The problem at this site is how to cover a greasy, aromatic patch that sits among polar and positively charged neighbors. A binder must bury the rings without stranding polar groups against them, and it must do so with loops that can follow the surface of a helical domain. The target is a DUF6922 domain-containing protein from a Saprospiraceae bacterium, and the binder is a nanobody, a single antibody domain that reads its target mainly through three loops, CDR1 to CDR3. None of the molecules described here has been made or tested: the structures are models, and every effect on binding is a prediction.

Target sequence: MEKKSPPQLSRVLFWDTDYDSIDWDGKARYVIERVVTRGNWSDWIITREYYGLDRIRAEMLQSRDLDKKTLNFLSKLFNIPQEQFRCYTYIQLNPGHWVY

Starting nanobody sequence: QVQLVESGGGSVQPGGSLRLSCVVSGYTSSIDFMGWFRQVPGKGLEWVSGINVKSGTTYYADSVKGRFTISQDNAKNTVYLQMNSLKPEDTAMYYCAAQPSGGGGPFSNLYWGKGTQVTVSS

Predicted complex (target, then binder):
Amino acid sequence: MEKKSPPQLSRVLFWDTDYDSIDWDGKARYVIERVVTRGNWSDWIITREYYGLDRIRAEMLQSRDLDKKTLNFLSKLFNIPQEQFRCYTYIQLNPGHWVY
Amino acid sequence: QVQLVESGGGSVQPGGSLRLSCVVSGYTSSIDFMGWFRQVPGKGLEWVSGINVKSGTTYYADSVKGRFTISQDNAKNTVYLQMNSLKPEDTAMYYCAAQPSGGGGPFSNLYWGKGTQVTVSS
Repeated sequence: MEKKSPPQLSRVLFWDTDYDSIDWDGKARYVIERVVTRGNWSDWIITREYYGLDRIRAEMLQSRDLDKKTLNFLSKLFNIPQEQFRCYTYIQLNPGHWVY
Repeated sequence: QVQLVESGGGSVQPGGSLRLSCVVSGYTSSIDFMGWFRQVPGKGLEWVSGINVKSGTTYYADSVKGRFTISQDNAKNTVYLQMNSLKPEDTAMYYCAAQPSGGGGPFSNLYWGKGTQVTVSS
């Protein structure tokens, strides 16, 4: 049975919402994006345990909100060419977007 | 400025043990987490284990839980990975990594060692 307890992530990552009201399953992509771009290793480990690597891979492939360094690492982590990530195309078309 | 140097790799038979060490030098006051990743050529990078160096809390991937133990010796600025009951699928290059305080994400600001090879074969 899957755990129902909310993940205990750094609350500062979710400064723009009510942490205790987050829909962890319905907003998974949003949560994972915040963790991989702004969190620490504890946040990553908790997120990995909560969602599993298969879910994280699926959500990150569809994300448009990854910076260049995060994209590069996830490509190596999952052994998936950068070109298969949706955000790869988005970064190429929007060079003024903050990527560093 | 931060340098990570791994040691302790080698070749062992299945069921054997190795202890990896990672010595940290340079600017160490800004590191929150240390740990180990591993990689088989042509495969993705796999997170193995980590430790919050300030609290001592330890973390393990399911694939190594119960067989590997991460620890630290603060007096020596060293993190260890005790690997017991080694299996052929544990064969990989093992990298020590460190996350500094206040980075832009868990992967953007990691310090990495050069790696140490672990080979488990019959």

Residues are numbered sequentially along each chain as shown, not by an antibody numbering scheme.

On the target, W41, W44 and F73 form the aromatic core of the site, with V36 and I45 adding aliphatic surface. N40 and S42 bring polarity, while R38, R48, K69 and K76 bring positive charge. In the starting model, the binder's CDR3 does much of the work. Its P106 and F107 lie against the aromatic core, L110 rests on W41, and the backbone of G105 hydrogen-bonds with the backbone of T37. F33 in CDR1 covers W41 and its polar neighbors, and Y59 in CDR2 meets I45. The framework contributes too, with F37, L45 and W112 against F73 and W47 against I45 and R48.

Each variant below carries one mutation and is compared with the current lead, the best design up to that point. A mutation is carried forward only if it improves on that lead.

## Variant 1: G35A

G35 lies in CDR1 of the binder, at the edge of the interface, where it makes only slight contact with the target's W41. The mutation adds a single methyl group. Is that enough to matter beside so large a ring?

Computed binding is essentially unchanged, so the starting design remains the current lead. A35 touches W41 as lightly as glycine did. Around it, F33 exchanges N40 for I45, Y59 gains a hydrogen bond to S42, and F107 reaches W41, while L45 loses F73 and Q99 loses W41. These gains and losses may roughly offset one another, which would fit the flat result.

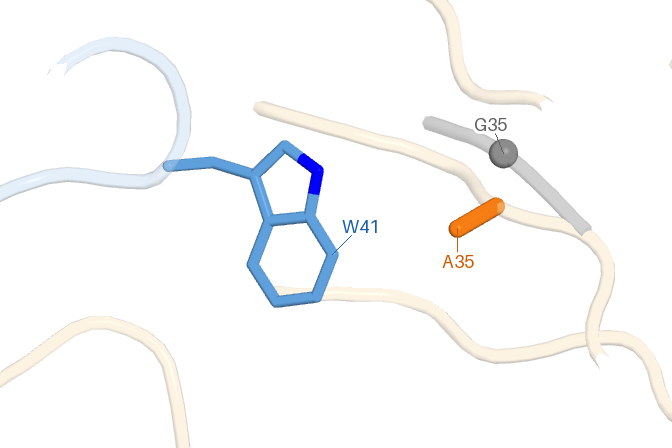
Close-up of G35A beside the target's W41, with the old side chain in gray, the new one in orange and the target in blue. Only one of the repeated predictions is pictured each time, with dashes for its possible hydrogen bonds; the text goes by what most predictions agree on, which may be fewer bonds.

## Variant 2: N52M

N52 is in CDR2. In the current lead it has no lasting contact with the target, although W41 and S42 are nearby. The mutation replaces a short, polar amide with a longer, flexible and largely nonpolar side chain.

This variant comes out ahead in the prediction, by a plain margin, and becomes the current lead. M52 makes light contact with W41 and S42. Elsewhere, F107 now packs against W41 and T70, while F33 gives up N40. A likely reason is that methionine offers the aromatic surface a nonpolar neighbor where asparagine offered none, though its own contacts are modest.

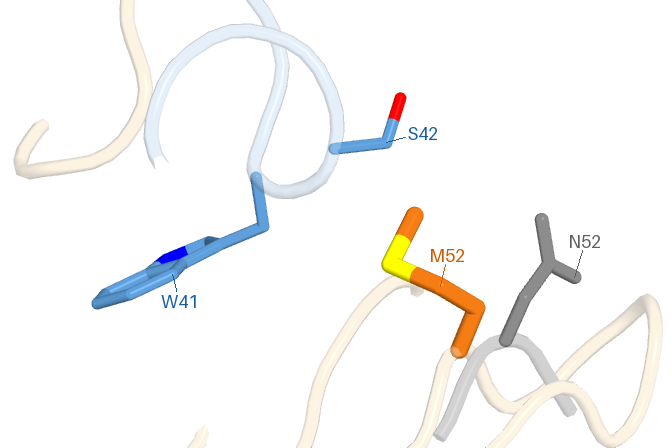
Close-up of N52M, with the target's W41 and S42 drawn.

## Variant 3: F33R

F33, in CDR1, lays its ring against the target's W41. Arginine is long enough to reach the same area and can stack its flat, charged end on an aromatic ring, but it is not itself aromatic and it carries a positive charge.

The variant ranks far worse, and the current lead stands. The model does not settle on a reliable placement for R33, so no new contacts can be described. The probable cost is the loss of a nonpolar aromatic ring from a position that faces tryptophan.

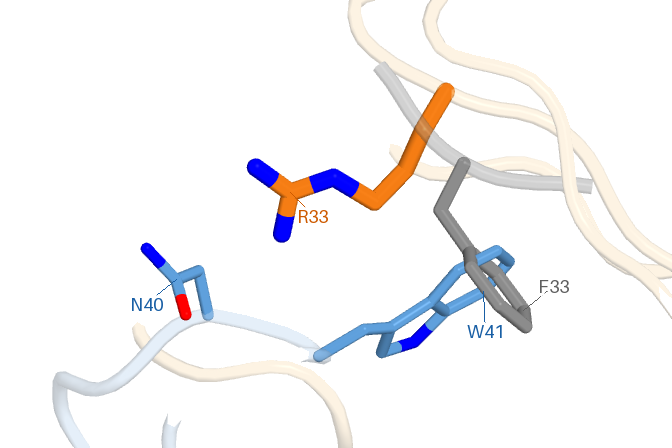
Close-up of F33R, with the target's N40 and W41 drawn.

## Variant 4: G105E

G105 sits in CDR3, where its backbone and that of the target's T37 share a hydrogen bond. Glycine brings no side chain to this close approach. Glutamate brings a long, negatively charged one, into a neighborhood that includes the target's R38 and K69 but also its D67.

Predicted binding is far weaker, so G105 is retained. The placement of E105 is too uncertain to interpret in detail. One plausible reading is that the added bulk disturbs the close backbone pairing, and that any attraction to the nearby positive charges does not make up for it.

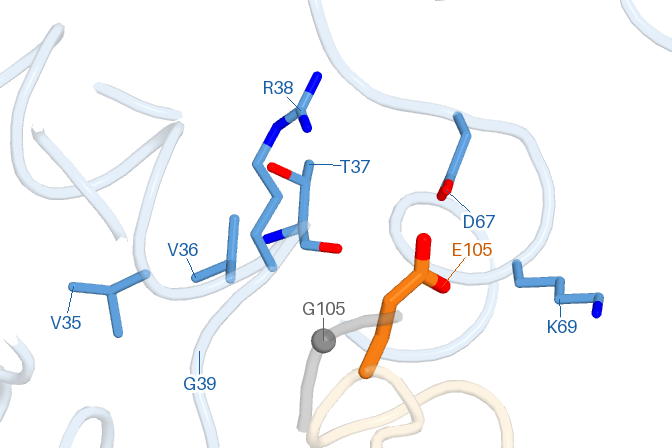
Close-up of G105E, with the target's V35, V36, T37, R38, G39, D67 and K69 drawn.

## Variant 5: L110I

L110, near the end of CDR3, packs on the target's F73 in the current lead. Isoleucine has the same number of carbon atoms and is just as nonpolar, but it branches next to the backbone rather than farther out. The mutation therefore tests shape more than greasiness.

The variant ranks worse, a plain loss, and is not carried forward. No dependable position emerges for I110. Since hydrophobic character is kept, the difference in shape is the likeliest cause.

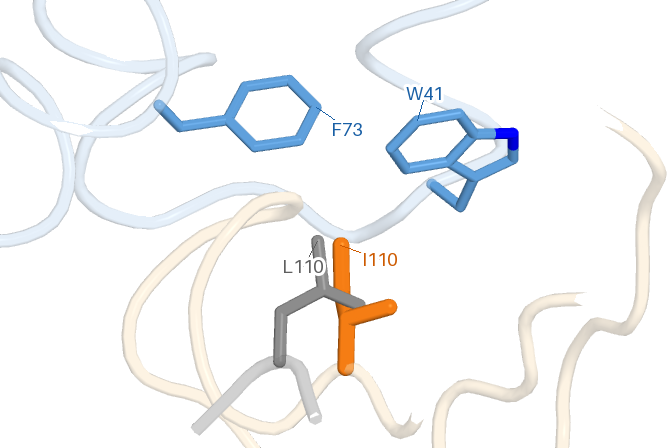
Close-up of L110I, with the target's W41 and F73 drawn.

## Variant 6: F107W

F107, in CDR3, is among the most engaged residues of the binder, packing against V36, W41, W44, T70 and F73 of the target. Tryptophan keeps the aromatic character and adds surface, which could mean more contact or a tighter squeeze.

Computed binding goes down by a large margin, and F107 stays. The model cannot place W107 with confidence. Because phenylalanine is already surrounded by target side chains, the larger ring system may simply be too big for the space.

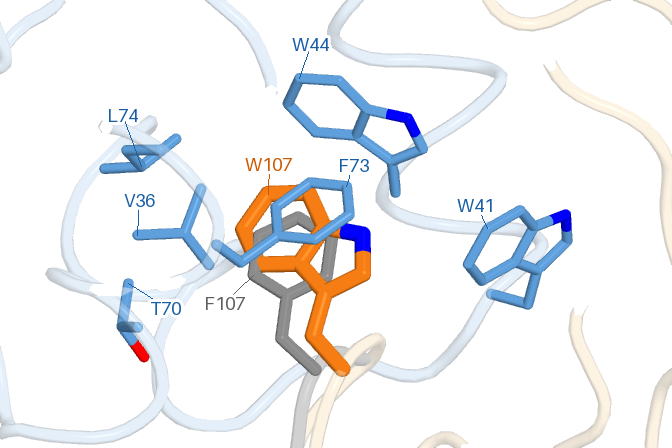
Close-up of F107W, with the target's V36, W41, W44, T70, F73 and L74 drawn.

## Variant 7: K54R

K54 is in CDR2 and has no lasting contact with the target. The mutation exchanges one positively charged side chain for another with a broader, flatter end.

The prediction hardly moves, and the current lead is unchanged. R54 finds no steady partner on the target either. With charge preserved and no contact before or after, a neutral result is what one would expect.

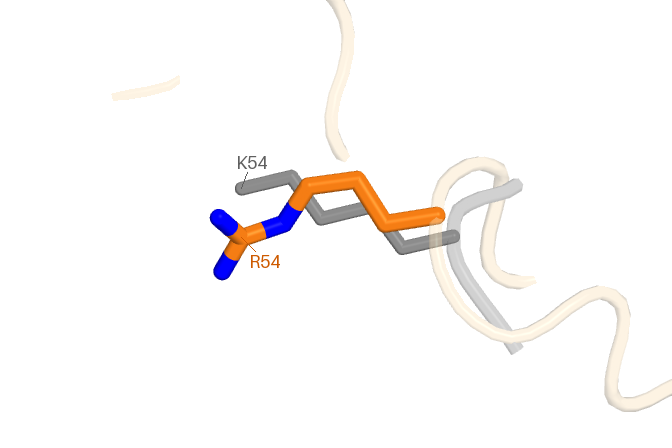
Close-up of K54R, where no target residue lies close enough to be drawn.

## Variant 8: F33P

This mutation returns to F33, whose ring packs on the target's W41. Proline is nonpolar, but it is small, lacks an aromatic ring and restricts the backbone of the loop that carries it.

The variant falls far behind in the prediction and is set aside. There is no reliable pose for P33 from which to read contacts. Loss of the aromatic ring is the simplest explanation, and the stiffer backbone may add to the cost.

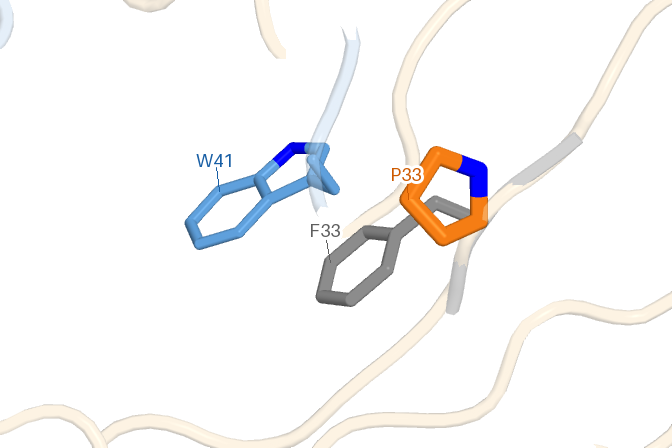
Close-up of F33P, laid onto the earlier design's pose, with the target's W41 drawn.

## Variant 9: G105Q

At G105, the backbone hydrogen bond with the target's T37 is again the contact at stake. Glutamine is similar in size to glutamate but uncharged, so this variant asks how a long side chain fares here without the negative charge.

Predicted binding is weaker, plainly so, and glycine remains in place. Q105 has no well-defined position in the model. The result is consistent with a cost for side-chain bulk at this position, even when that side chain is neutral.

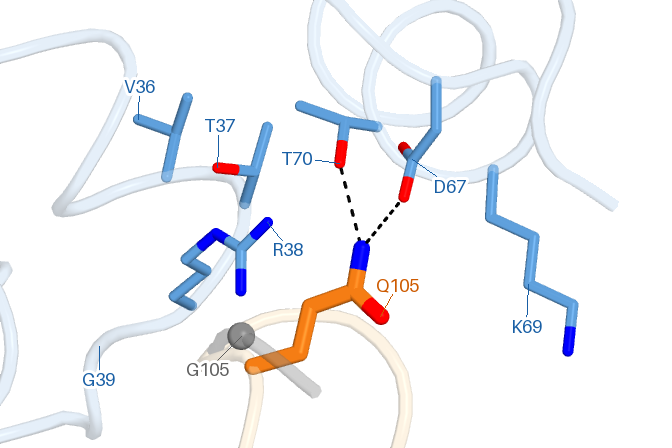
Close-up of G105Q, with the target's V36, T37, R38, G39, D67, K69 and T70 drawn.

## Variant 10: F33I

F33 still packs on the target's W41. Isoleucine keeps a good-sized, nonpolar side chain there but removes the ring, separating hydrophobicity from aromaticity.

The variant ranks far worse, so phenylalanine is kept. I33 cannot be located with confidence. Nonpolar character alone seems not to be sufficient against W41, which suggests that a flat aromatic side chain is what the position needs.

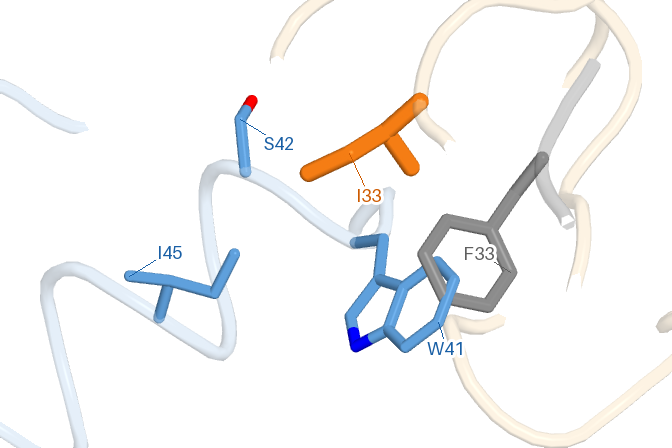
Close-up of F33I, with the target's W41, S42 and I45 drawn.

## Variant 11: F107Y

F107 remains buried among V36, W41, W44, T70 and F73 of the target. Tyrosine has nearly the same shape as phenylalanine, with one hydroxyl group added at the tip of the ring.

Computed binding goes down, by a plain margin, and the mutation is dropped. The pose of Y107 is too unsure to show where the hydroxyl goes. A likely cause is that this polar group, with the little extra length it brings, is poorly suited to mostly nonpolar surroundings.

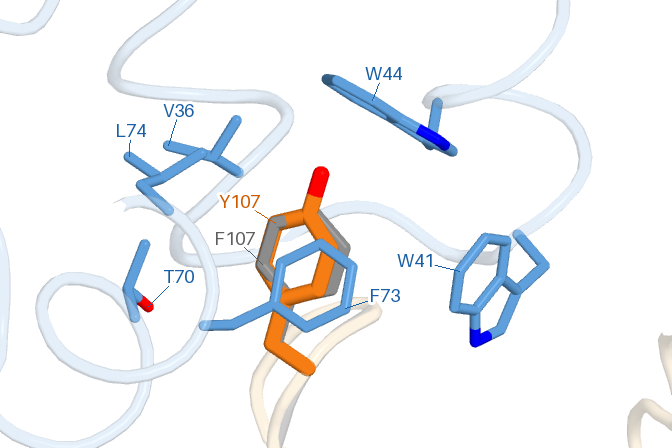
Close-up of F107Y, with the target's V36, W41, W44, T70, F73 and L74 drawn.

## Variant 12: F33Y

The same small chemical change is now made in CDR1, where F33 packs on the target's W41. Tyrosine preserves the ring and adds a hydroxyl.

This variant comes out far ahead in the prediction and becomes the current lead. Y33 still packs on W41, and M52 in CDR2 now packs there as well. Keeping the ring fits the preserved contact, and the added packing by M52 may help. The contacts show no partner for the new hydroxyl, however, so the size of the gain is not fully explained.

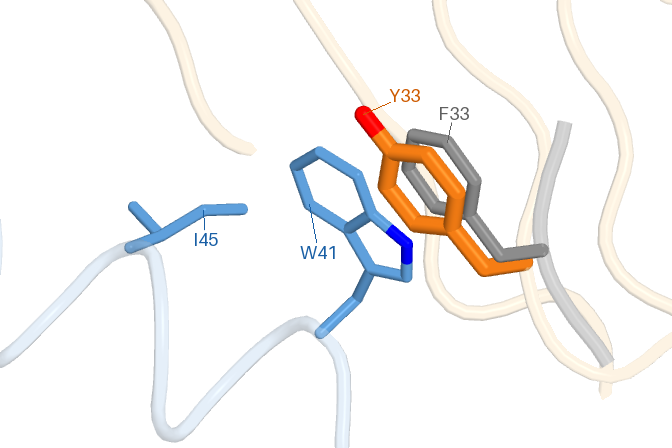
Close-up of F33Y, with the target's W41 and I45 drawn.

## Variant 13: Y33N

Y33 now holds the place against the target's W41. Asparagine is polar, as the tyrosine hydroxyl is, but it is much smaller and has no ring.

Predicted binding is far weaker, and Y33 stays. The model offers no trustworthy placement for N33. Polarity without an aromatic ring appears to be a poor substitute here, in keeping with a need for ring contact with W41.

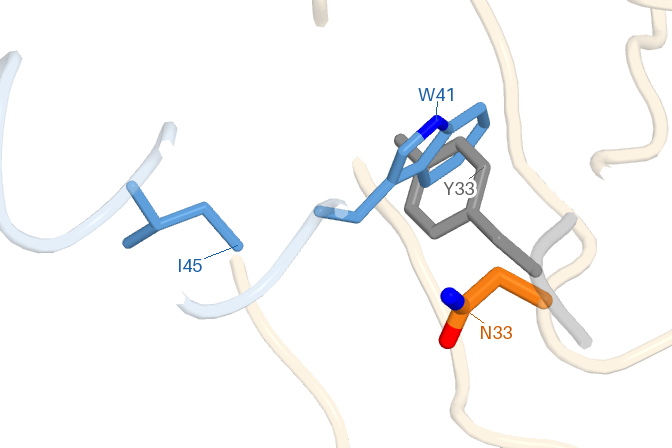
Close-up of Y33N, with the target's W41 and I45 drawn.

## Variant 14: G105S

Serine is a far smaller addition at G105 than glutamate or glutamine. The residue it replaces shares a backbone hydrogen bond with the target's T37, and the question is whether a short, polar side chain can be accommodated beside it.

The variant ranks far worse and is not adopted. This time the new residue can be placed: S105 packs on T37, but the backbone hydrogen bond is no longer seen. P106 gains contact with V35 and L110 with W41, while M52 loses W41. The binder's D62 also comes close to the target's E49, placing two negative charges near each other. Loss of the backbone bond is a likely contributor, though several contacts shift at once.

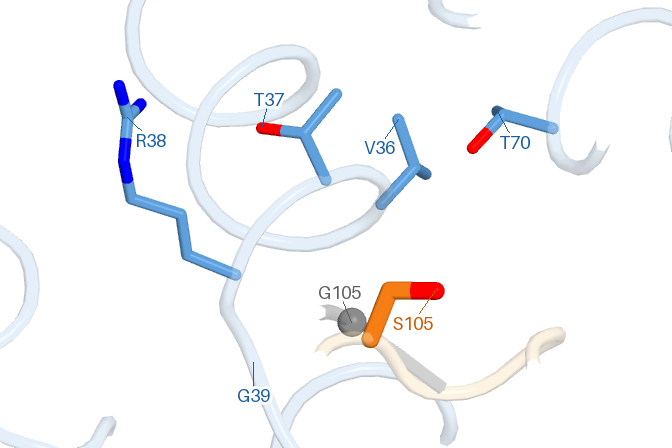
Close-up of G105S, with the target's V36, T37, R38, G39 and T70 drawn.

## Variant 15: Q99K

Q99, at the start of CDR3, makes only slight contact with the target's W41 in the current lead. Lysine replaces its neutral amide with a longer side chain that carries a positive charge.

The variant ranks better, a plain gain, and becomes the current lead. K99 now packs on W41. A positive charge can interact favorably with the face of an aromatic ring, and lysine's carbon chain can also lie against it, so either may account for the gain.

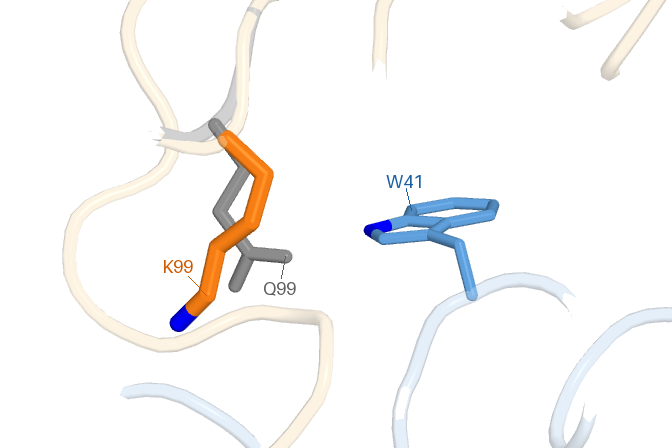
Close-up of Q99K, with the target's W41 drawn.

## Variant 16: K99E

K99 packs on the target's W41. Glutamate reverses the charge at this position and shortens the side chain.

Computed binding drops by a large margin, and K99 is retained. E99 has no confident placement. A negative charge is generally unfavorable against the electron-rich face of an aromatic ring, which would explain why the reversal is costly.

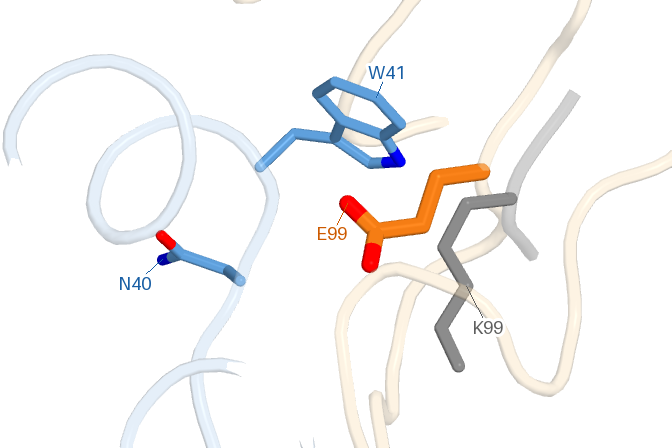
Close-up of K99E, with the target's N40 and W41 drawn.

## Variant 17: L110V

L110 packs on both W41 and F73 of the target in the current lead. Valine is nonpolar too, but it is one carbon shorter and branches close to the backbone.

The variant comes out far behind in the prediction, and leucine stays. V110 keeps no steady contact with the target. Y59 also loses S42, and N109, next to the mutated residue, loses its hydrogen bond to K69. The shorter side chain probably fails to fill the space against the two rings.

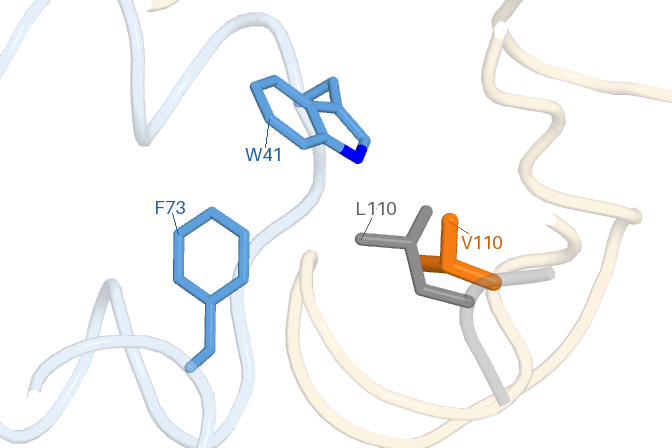
Close-up of L110V, with the target's W41 and F73 drawn.

## Variant 18: G105R

G105 still pairs through its backbone with the target's T37. Arginine would add a long, positively charged side chain near the target's R38, though D67 is also in the neighborhood.

Predicted binding is far weaker, and the current lead keeps its glycine. R105 is not placed reliably, so its partners remain unknown. As with the other side chains tried here, interference with the close backbone contact is the likeliest reason, and repulsion from R38 could add to it.

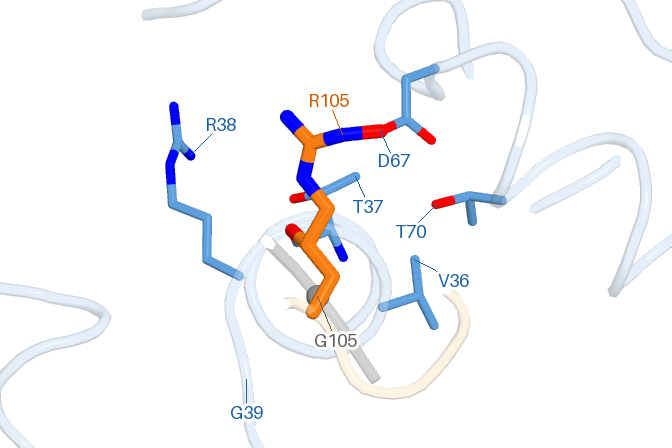
Close-up of G105R, with the target's V36, T37, R38, G39, D67 and T70 drawn.

## The overall best design

The best design is the lead established by Q99K. It differs from the starting nanobody by three mutations, N52M, F33Y and Q99K, and its predicted binding is far stronger than that of the start.

Best nanobody sequence: QVQLVESGGGSVQPGGSLRLSCVVSGYTSSIDYMGWFRQVPGKGLEWVSGIMVKSGTTYYADSVKGRFTISQDNAKNTVYLQMNSLKPEDTAMYYCAAKPSGGGGPFSNLYWGKGTQVTVSS

In its model, Y33, M52 and K99 all pack on W41, with M52 also touching S42. P106, F107 and L110 cover the rest of the aromatic patch, while the backbones of G105 and T37 remain paired.

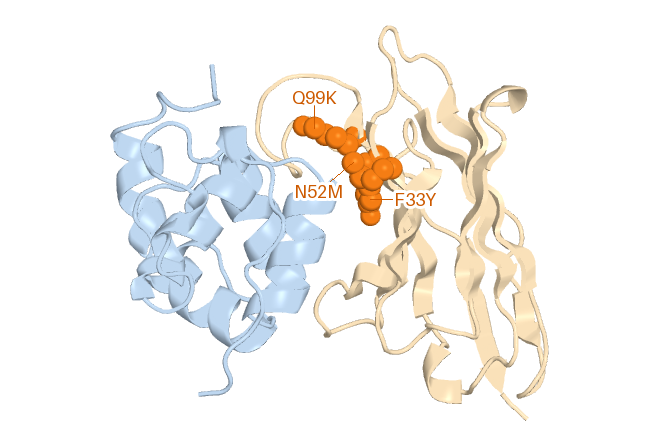
The whole complex of the best design, with the target in pale blue, the binder in pale orange and the side chains that differ from the start as orange spheres.

## What this target wants from a binder

The predictions favor a binder that surrounds W41 with well-matched side chains and fills the neighboring groove around W44 and F73 without overfilling it. Position 33 calls for an aromatic ring. Tyrosine is preferred to phenylalanine, while arginine, proline, isoleucine and asparagine all rank far worse than the aromatic residue they replace.

Position 107 also wants an aromatic residue, but a strictly sized and nonpolar one: phenylalanine is favored over both tyrosine and tryptophan. The same hydroxyl that accompanies a large gain at 33 accompanies a loss at 107, so a substitution should be judged by its surroundings, not by its general reputation.

Position 110 favors leucine. Isoleucine and valine are nonpolar as well, yet both rank worse, so shape matters there alongside greasiness. Position 105 favors glycine, whose backbone meets T37. Negative, positive and neutral side chains all lower the predicted binding, even one as small as serine.

At position 99, a positive charge beside W41 is favored over a neutral amide, and a negative charge is to be avoided. At position 52, methionine is favored over asparagine, though with no other residue tried there, the need for a nonpolar side chain is only a reasonable inference. Positions 35 and 54 offer little leverage through the small changes tried.

P106 and the framework residues F37, L45, W47 and W112 also line the modelled interface. None of them is varied here, so their contacts are a reason for care in changing them, not proof that they are optimal.